# Side-chain replacements in a nanobody modelled against ribosomal protein uS8

The starting design is a 121-residue nanobody that lies across a helix and a neighbouring strand of its target, small ribosomal subunit protein uS8. All structures and effects described here come from structure prediction, without any binding measurement.

Target sequence: MSLQSTDPIADLLTRIRNAAMVGKTEVRVPISKLKKVVAEQLKKNGYLADVKVEDGKPRGTLVITINEAGKNATFTELTRMSKPGRRMYVSASDIPRVKSGRGIVLVSTSKGVMTGYEAVKQRLGGEVLLKIY

Starting design: QVQLVETGGGSVQAGDSLTLSCAASERLSRDTIVGWYRQVPGKEREPVAALALINGDTNYADSVEGRFTISRDNAKNTMYLRMSSLKPEDTAVYYCAAVVYSYGSGRTQYWGQGTQVTVSS

Structure prediction before any mutation:
Amino acid sequence: MSLQSTDPIADLLTRIRNAAMVGKTEVRVPISKLKKVVAEQLKKNGYLADVKVEDGKPRGTLVITINEAGKNATFTELTRMSKPGRRMYVSASDIPRVKSGRGIVLVSTSKGVMTGYEAVKQRLGGEVLLKIY
Amino acid sequence: QVQLVETGGGSVQAGDSLTLSCAASERLSRDTIVGWYRQVPGKEREPVAALALINGDTNYADSVEGRFTISRDNAKNTMYLRMSSLKPEDTAVYYCAAVVYSYGSGRTQYWGQGTQVTVSS
């Protein structure tokens, strides 16, 4: 089997979209390093209200607050870019732009997950994980 | 183009149950979120329930949680909303929706035509 049928980042994004669709503010998913880092970057950039870790067995839970109760989610689109069967690797100069600076992409680089803007500033390429607007 | 058709609406008494169905004209991709919305005349359409096809995750608006259940029949391309303990406040036109996400392309949203649910005291 050369292609994965499961995409943990796509699953995370789907859970966020699903909750936001009905005005739920909290999402709980099994934690992984990549999910945690992606969620923290979205929080840092104003797209999530909070990100916490709750310990547990067999593993912890990533608890995401999308927005404050009574408010709407801050994003219009949340798009998975790279996929397991066709990863999207780009050089720093080829990192996609979103809506002339109204949104961001997240890029997995040798120095960690960061925004496309920060990756360009550091002259780092990497895998384009998602865009959000 | 996906077409969605709702059925199962009608008039019932408070405390009764109804089940709405939403048939899709073609198989929906796993990346789709399906849901139900409702609209009272003169108000904005509000979300009721959502189901992610990829993993079965469900979410409900606070006003219906515990009373409504969204589900699907994969073999029939049909989604359901089972509504129990109905209240007059649940009176609305109910719309089925599907939001299809594609890698790199964003999203496309489809709506059904709606079905009336009326709950009398």

Residues are numbered sequentially along each chain, not by an antibody scheme. The binder's Ile33, Pro47 and Ala50 gather around Met21 of the target helix. In CDR2, Asp57 forms a salt bridge with target Arg15 and hydrogen-bonds to Asn18, while framework Asp62 and Glu65 pair with target Lys24. In CDR3, Tyr101 rests against target Arg17, Tyr103 hydrogen-bonds to Asp7 and covers Arg80, Ser82 and Lys83, and Gly104 bonds backbone to backbone with Arg80.

Each mutant is made from and compared with the incumbent, the best design so far. Its replacements are retained only if it ranks higher.

## 1. G35Y and L51M

The model suggests that G35Y and L51M leave affinity lower than before. Gly35 in CDR1 has no stable target contact, and Leu51 in CDR2 only grazes target Asn18. The mutant cannot be placed reliably, so contacts offer no explanation, although tyrosine may simply not fit in glycine's place.

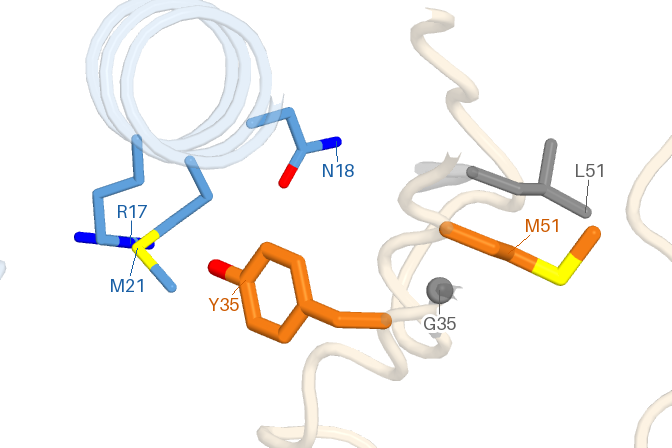
G35Y and L51M near target Arg17, Asn18 and Met21, with old side chains gray, new ones orange and target residues blue. Each close-up shows one of several predicted models, with close polar atoms joined by dashes; the description keeps to bonds found in a majority of the models.

## 2. N55D, Y101M, Y103M and G106Q

Modelled with the target, the mutant carrying N55D, Y101M, Y103M and G106Q is seemingly a weaker binder. Its position is uncertain. Asn55 and Gly106 make only marginal contacts, so removal of the CDR3 rings from target Arg17 and the Arg80 region is a plausible, unisolated cause.

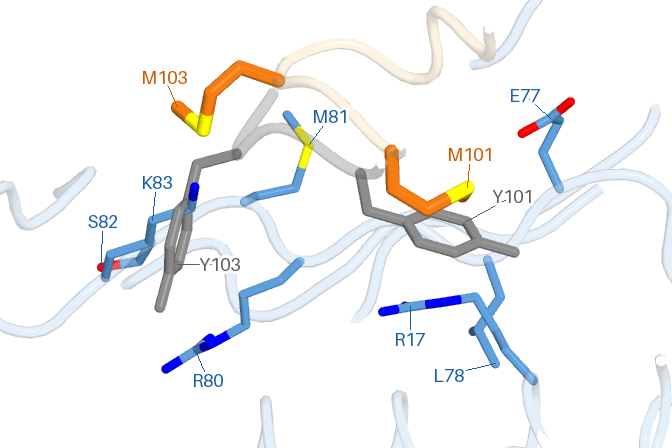
Y103M and Y101M with target Arg17, Arg80, Ser82 and Lys83.

## 3. L51N, N55D, N59Y and Y103I

After L51N, N55D, N59Y and Y103I, predicted binding deteriorates. Again no dependable pose emerges. The replacements alter CDR2, where Asn59 lies against target Asn18, Ala19, Val22 and Lys24, and remove the hydroxyl by which Tyr103 bonds to target Asp7. Their effects cannot be separated.

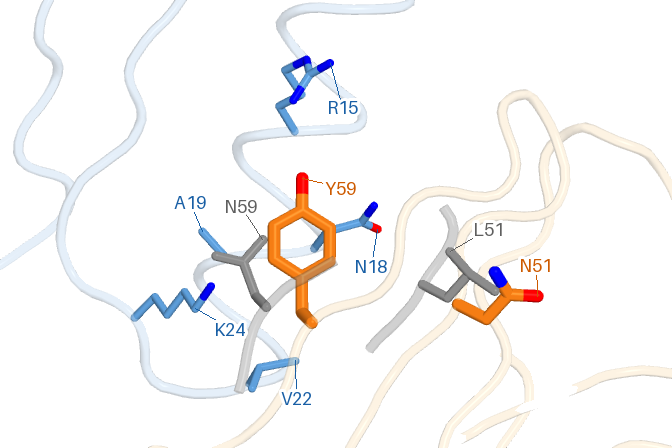
N59Y and L51N with target Asn18, Ala19, Val22 and Lys24.

## 4. R107S

The likely effect of R107S, as computed, is stronger binding. Despite its complementary charge, Arg107 in CDR3 merely brushes target Glu77, whereas serine hydrogen-bonds to it, with backbone participation. A short polar side chain apparently suits this strand, outweighing some lost packing against target Thr14 and Arg15. This mutant becomes the incumbent.

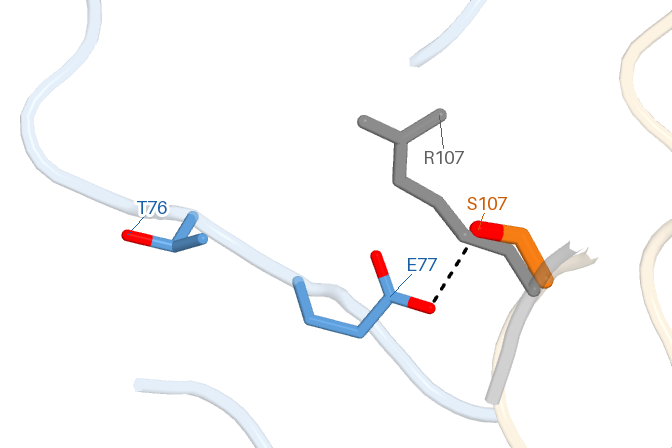
R107S beside target Thr76 and Glu77.

## 5. L51F and T58I

It would seem from the model that L51F and T58I leave affinity higher. Both CDR2 positions only skim target Asn18, before and after, so their own contacts do not explain the gain. Asp57 recovers its packing against target Arg15, which may reflect an indirect adjustment of the loop. Both replacements are retained.

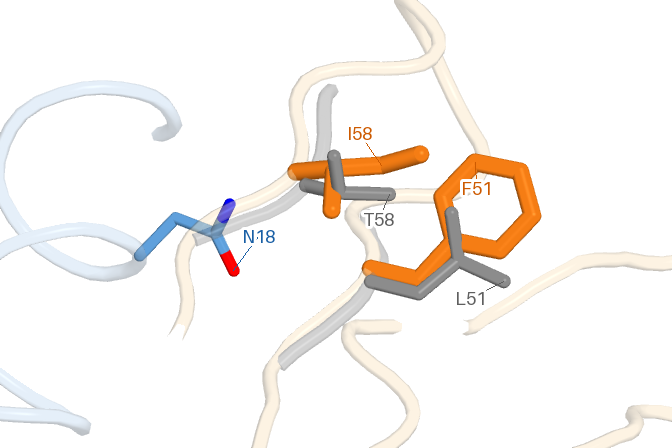
L51F and T58I near target Asn18.

## 6. N55I, V99T, S102H and G104V

The model suggests that N55I, V99T, S102H and G104V raise affinity. Ile55 trades the hydrogen bond that Asn55 now makes to target Asp11 for broader packing over Asp11, Thr14 and Arg15, although Asp57 packs less against Arg15. Thr99 and Tyr101 settle against target Met21, and Val104 reaches Met81 while preserving the backbone bond to Arg80. His102 stays peripheral. Greater nonpolar burial probably helps, but the credit belongs to the group, which is carried forward.

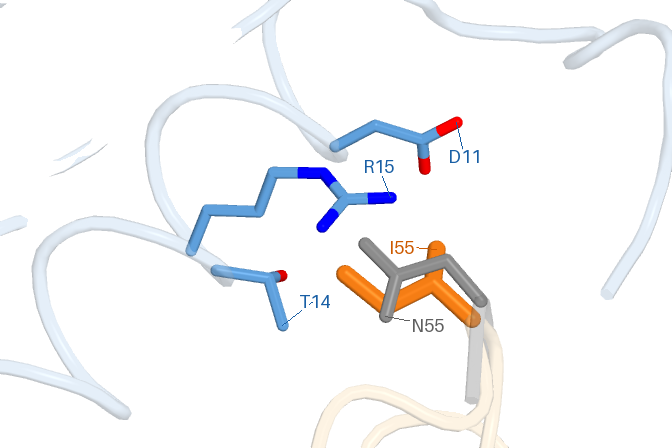
N55I with target Asp11, Thr14 and Arg15.

## 7. A52M and Y101H

In the modelled complex, the A52M and Y101H mutant appears a far weaker binder. Met52 extends beyond target Asn18 to Thr14 and Arg15, while Ile55 loses Thr14 and Asp57 loses a hydrogen bond to Asn18. His101 gains a hydrogen bond to target Arg17, but both it and Thr99 leave Met21. Crowding in CDR2 and altered coverage of Met21 may each contribute.

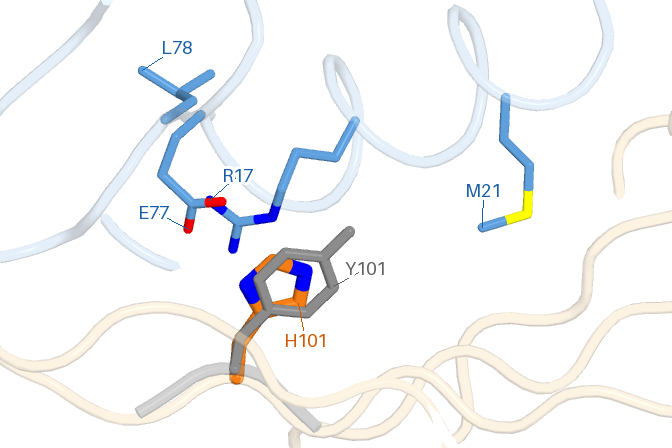
Y101H with target Arg17, Met21, Glu77 and Leu78.

## 8. T99R and Y103W

With T99R and Y103W, predicted binding deteriorates sharply. Arg99 keeps target Met21 and adds a salt bridge to Glu77. Trp103 bonds to the backbone of target Met81 and lies against Lys83, Arg86 and Met88, abandoning Asp7 and Arg80. Val104 also loses its backbone bond to Arg80, suggesting that the new interactions come at the cost of CDR3's seating on the strand.

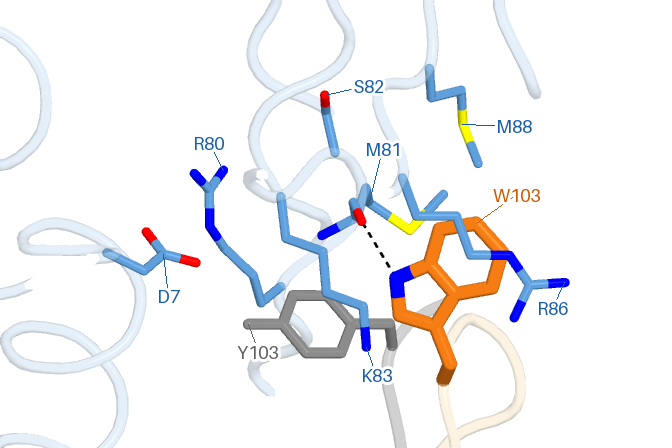
Y103W with target Asp7, Arg80, Met81, Lys83, Arg86 and Met88.

## 9. F51L and V104G

The expected effect of F51L and V104G, both reversions, is weaker binding. Position 51 remains marginal, and Gly104 keeps the backbone bond to target Arg80 but has no side chain to cover Met81. Ala52 also loses target Asn18, and Tyr101 loses Met21. The result supports the earlier replacements without distinguishing between them.

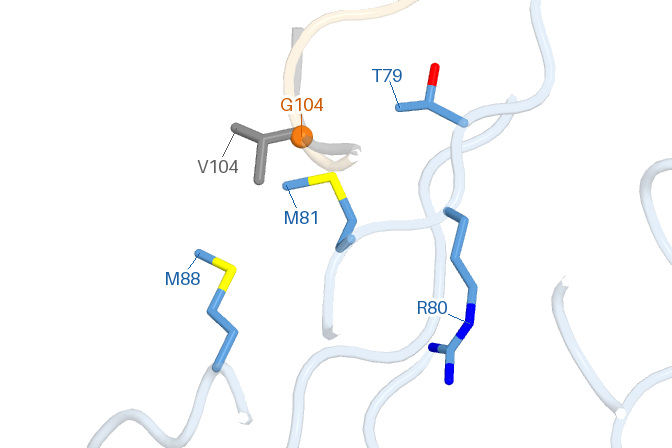
V104G with target Thr79, Arg80, Met81 and Met88.

## 10. D57Y, I58Q, N59H and Y103F

It would seem that D57Y, I58Q, N59H and Y103F leave predicted affinity much lower. The binder shifts: Tyr57 and His59 move against target Val22, Gln58 has no lasting contact, and Pro47 leaves Met21 and Val22. Tyr57 forfeits aspartate's bonds to target Arg15 and Asn18, and Phe103 lacks the hydroxyl for Asp7. These polar links plausibly hold the binder in register.

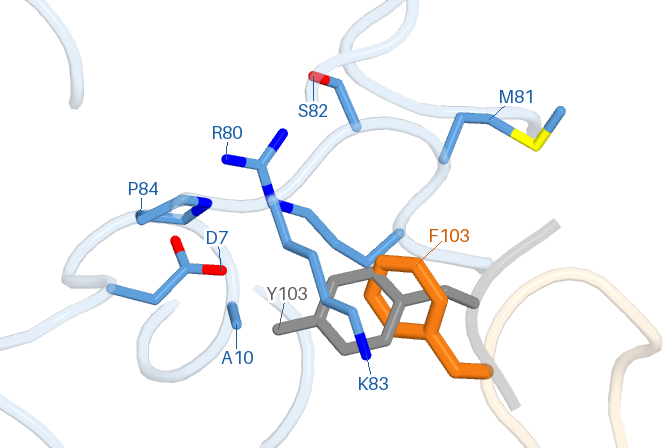
Y103F with target Asp7, Arg80, Met81 and Lys83.

## 11. H102W and Y103K

The model suggests that H102W and Y103K leave affinity far lower than before. Trp102 finds no consistent partner, and Lys103 replaces tyrosine's contacts with a positive charge near target Lys83 and Arg86. Repulsion is a likely contributor, and Val104 loses its hold on both Arg80 and Met81 of the target.

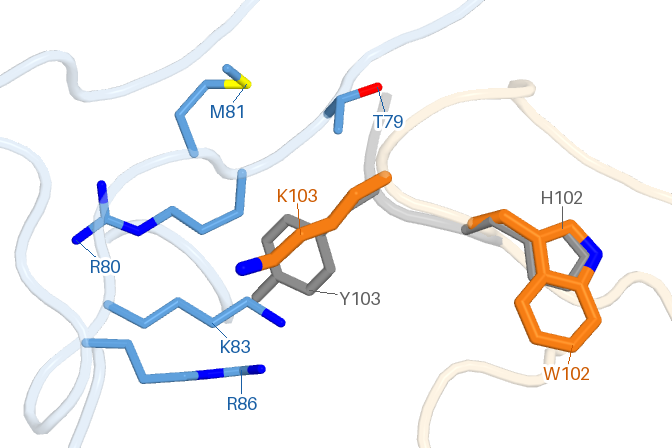
Y103K and H102W near target Arg80, Lys83 and Arg86, with the old binder laid onto the new pose.

## 12. N59Y

The N59Y mutant, modelled with the target, is seemingly a much weaker binder. Asn59 at this stage contacts target Lys24, whereas tyrosine also spreads over Asn18, Ala19 and Val22. Meanwhile Asp57 loses a hydrogen bond to target Asn18, and Tyr101 leaves Met21. The ring probably disturbs the surrounding fit, so more contact need not mean a better interface.

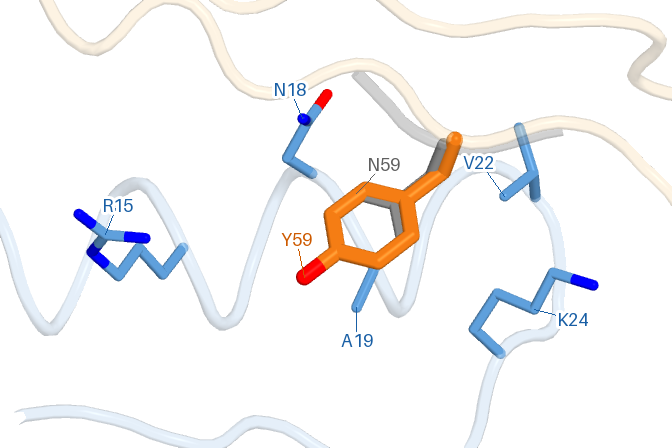
N59Y with target Asn18, Ala19, Val22 and Lys24.

## 13. I55L and Y101F

After I55L and Y101F, predicted binding remains comparable. Leu55 covers target Asp11, Thr14 and Arg15 as isoleucine does, and Phe101 keeps Arg17 and Met21, although Ala50 loses Met21. The hydroxyl of Tyr101 thus appears dispensable. The incumbent stands.

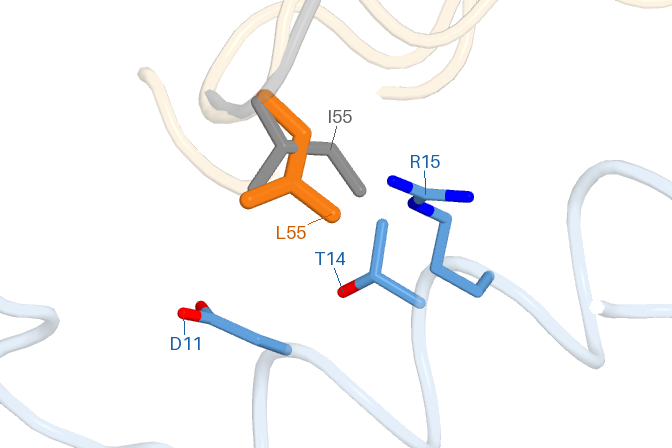
I55L with target Asp11, Thr14 and Arg15.

## 14. F51Y and A52T

The likely effect of F51Y and A52T is that modelled binding gets neither stronger nor weaker. Tyr51 stays at the margin. Thr52 meets target Thr14 and hydrogen-bonds to Asn18, while Asp57 loses a bond to that same asparagine, so the exchange may cancel out. Neither replacement is kept.

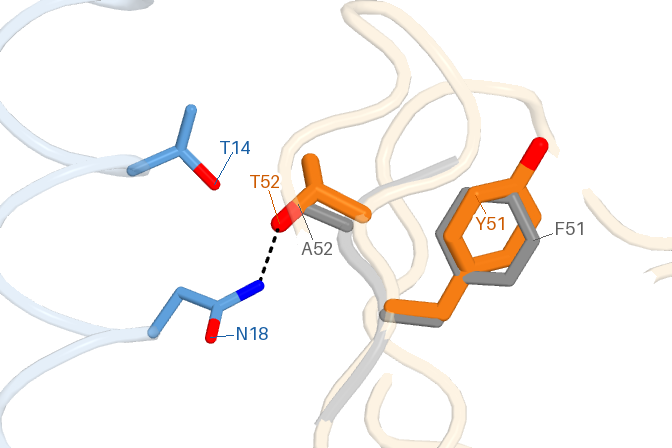
A52T and F51Y near target Thr14 and Asn18.

## 15. I54A and H102Y

It would seem that I54A and H102Y leave predicted affinity higher. Ala54 gives up a faint CDR2 contact with target Thr14, and Tyr102, like histidine, only grazes Thr79 and Arg80. The contacts do not account for this gain. The mutant becomes the incumbent.

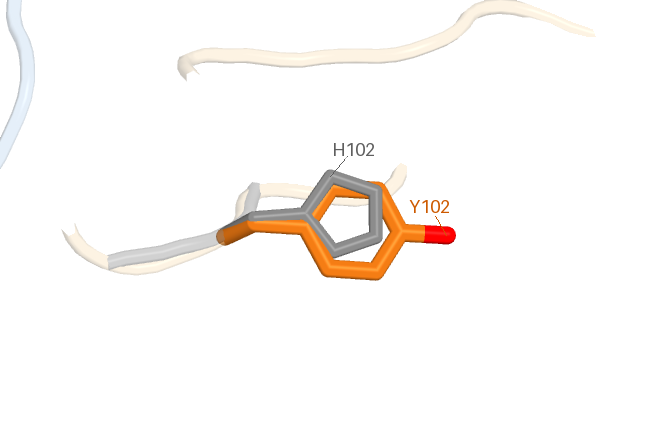
H102Y, with no target residue close enough to be drawn.

## 16. N59V

The model suggests that N59V leaves affinity about where it was. Valine exchanges asparagine's contacts with target Ala19 and Lys24 for Asn18 and Val22, and Tyr101 loses Met21. Set beside N59Y, this implies that size matters more than polarity here. Asn59 is kept.

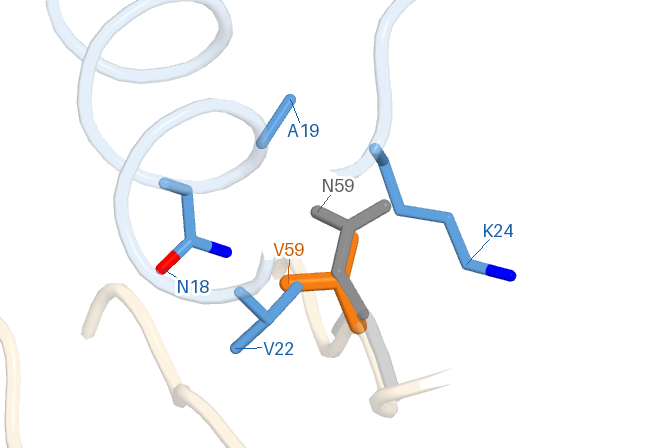
N59V with target Asn18, Ala19, Val22 and Lys24.

## 17. I33L, A52H, Y101M and V104I

As modelled, the mutant with I33L, A52H, Y101M and V104I appears a far weaker binder. Its placement is too uncertain to interpret. Ile33, Ala52 and Tyr101 together cover target Arg17, Asn18 and Met21, and Val104 covers Met81, so reshaping them all may spoil a close fit.

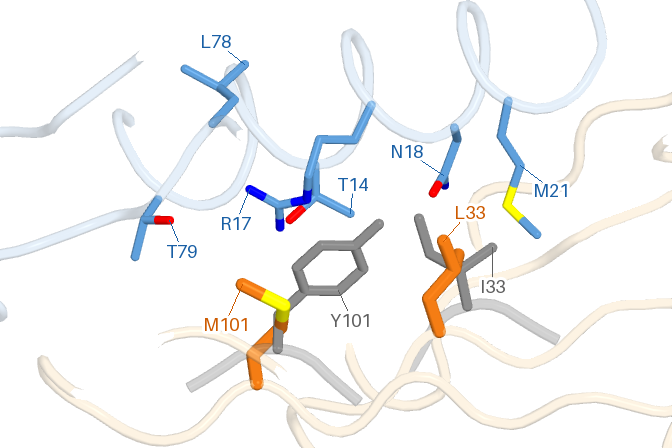
I33L and Y101M with target Thr14, Arg17, Asn18 and Met21.

## What the target favors

The best design is mutant 15, which is predicted to bind far better than the start, with a confidently modelled interface. It carries L51F, I54A, N55I, T58I, V99T, S102Y, G104V and R107S.

Final design: QVQLVETGGGSVQAGDSLTLSCAASERLSRDTIVGWYRQVPGKEREPVAAFALAIGDINYADSVEGRFTISRDNAKNTMYLRMSSLKPEDTAVYYCAATVYYYVSGSTQYWGQGTQVTVSS

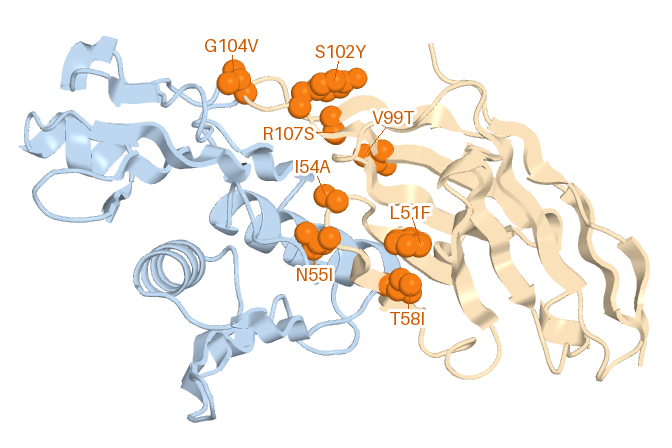
The final complex, with the target pale blue, the binder pale orange and side chains differing from the start as orange spheres.

Along the target helix, the predictions favor close packing around Met21 by the binder's Ile33, Pro47, Ala50 and Thr99, with tyrosine or phenylalanine at 101 also covering Arg17. They favor a branched aliphatic residue at 55, compact residues at 52 and 59, and acidic partners for the target's charges: Asp57 for Arg15, and Asp62 and Glu65 for Lys24.

Along the strand and adjoining loop, they favor Tyr103 linking target Asp7 to the Arg80 region, Val104 bonding to the Arg80 backbone while covering Met81, and Ser107 bonding to Glu77. Every mutant lacking Tyr103 fares worse, although each also carries other replacements.

The predictions argue against tyrosine at 59 and, less directly, against bulk at 52, positive charge near target Lys83 and Arg86, and new contacts that displace Asp57 or the CDR3 backbone.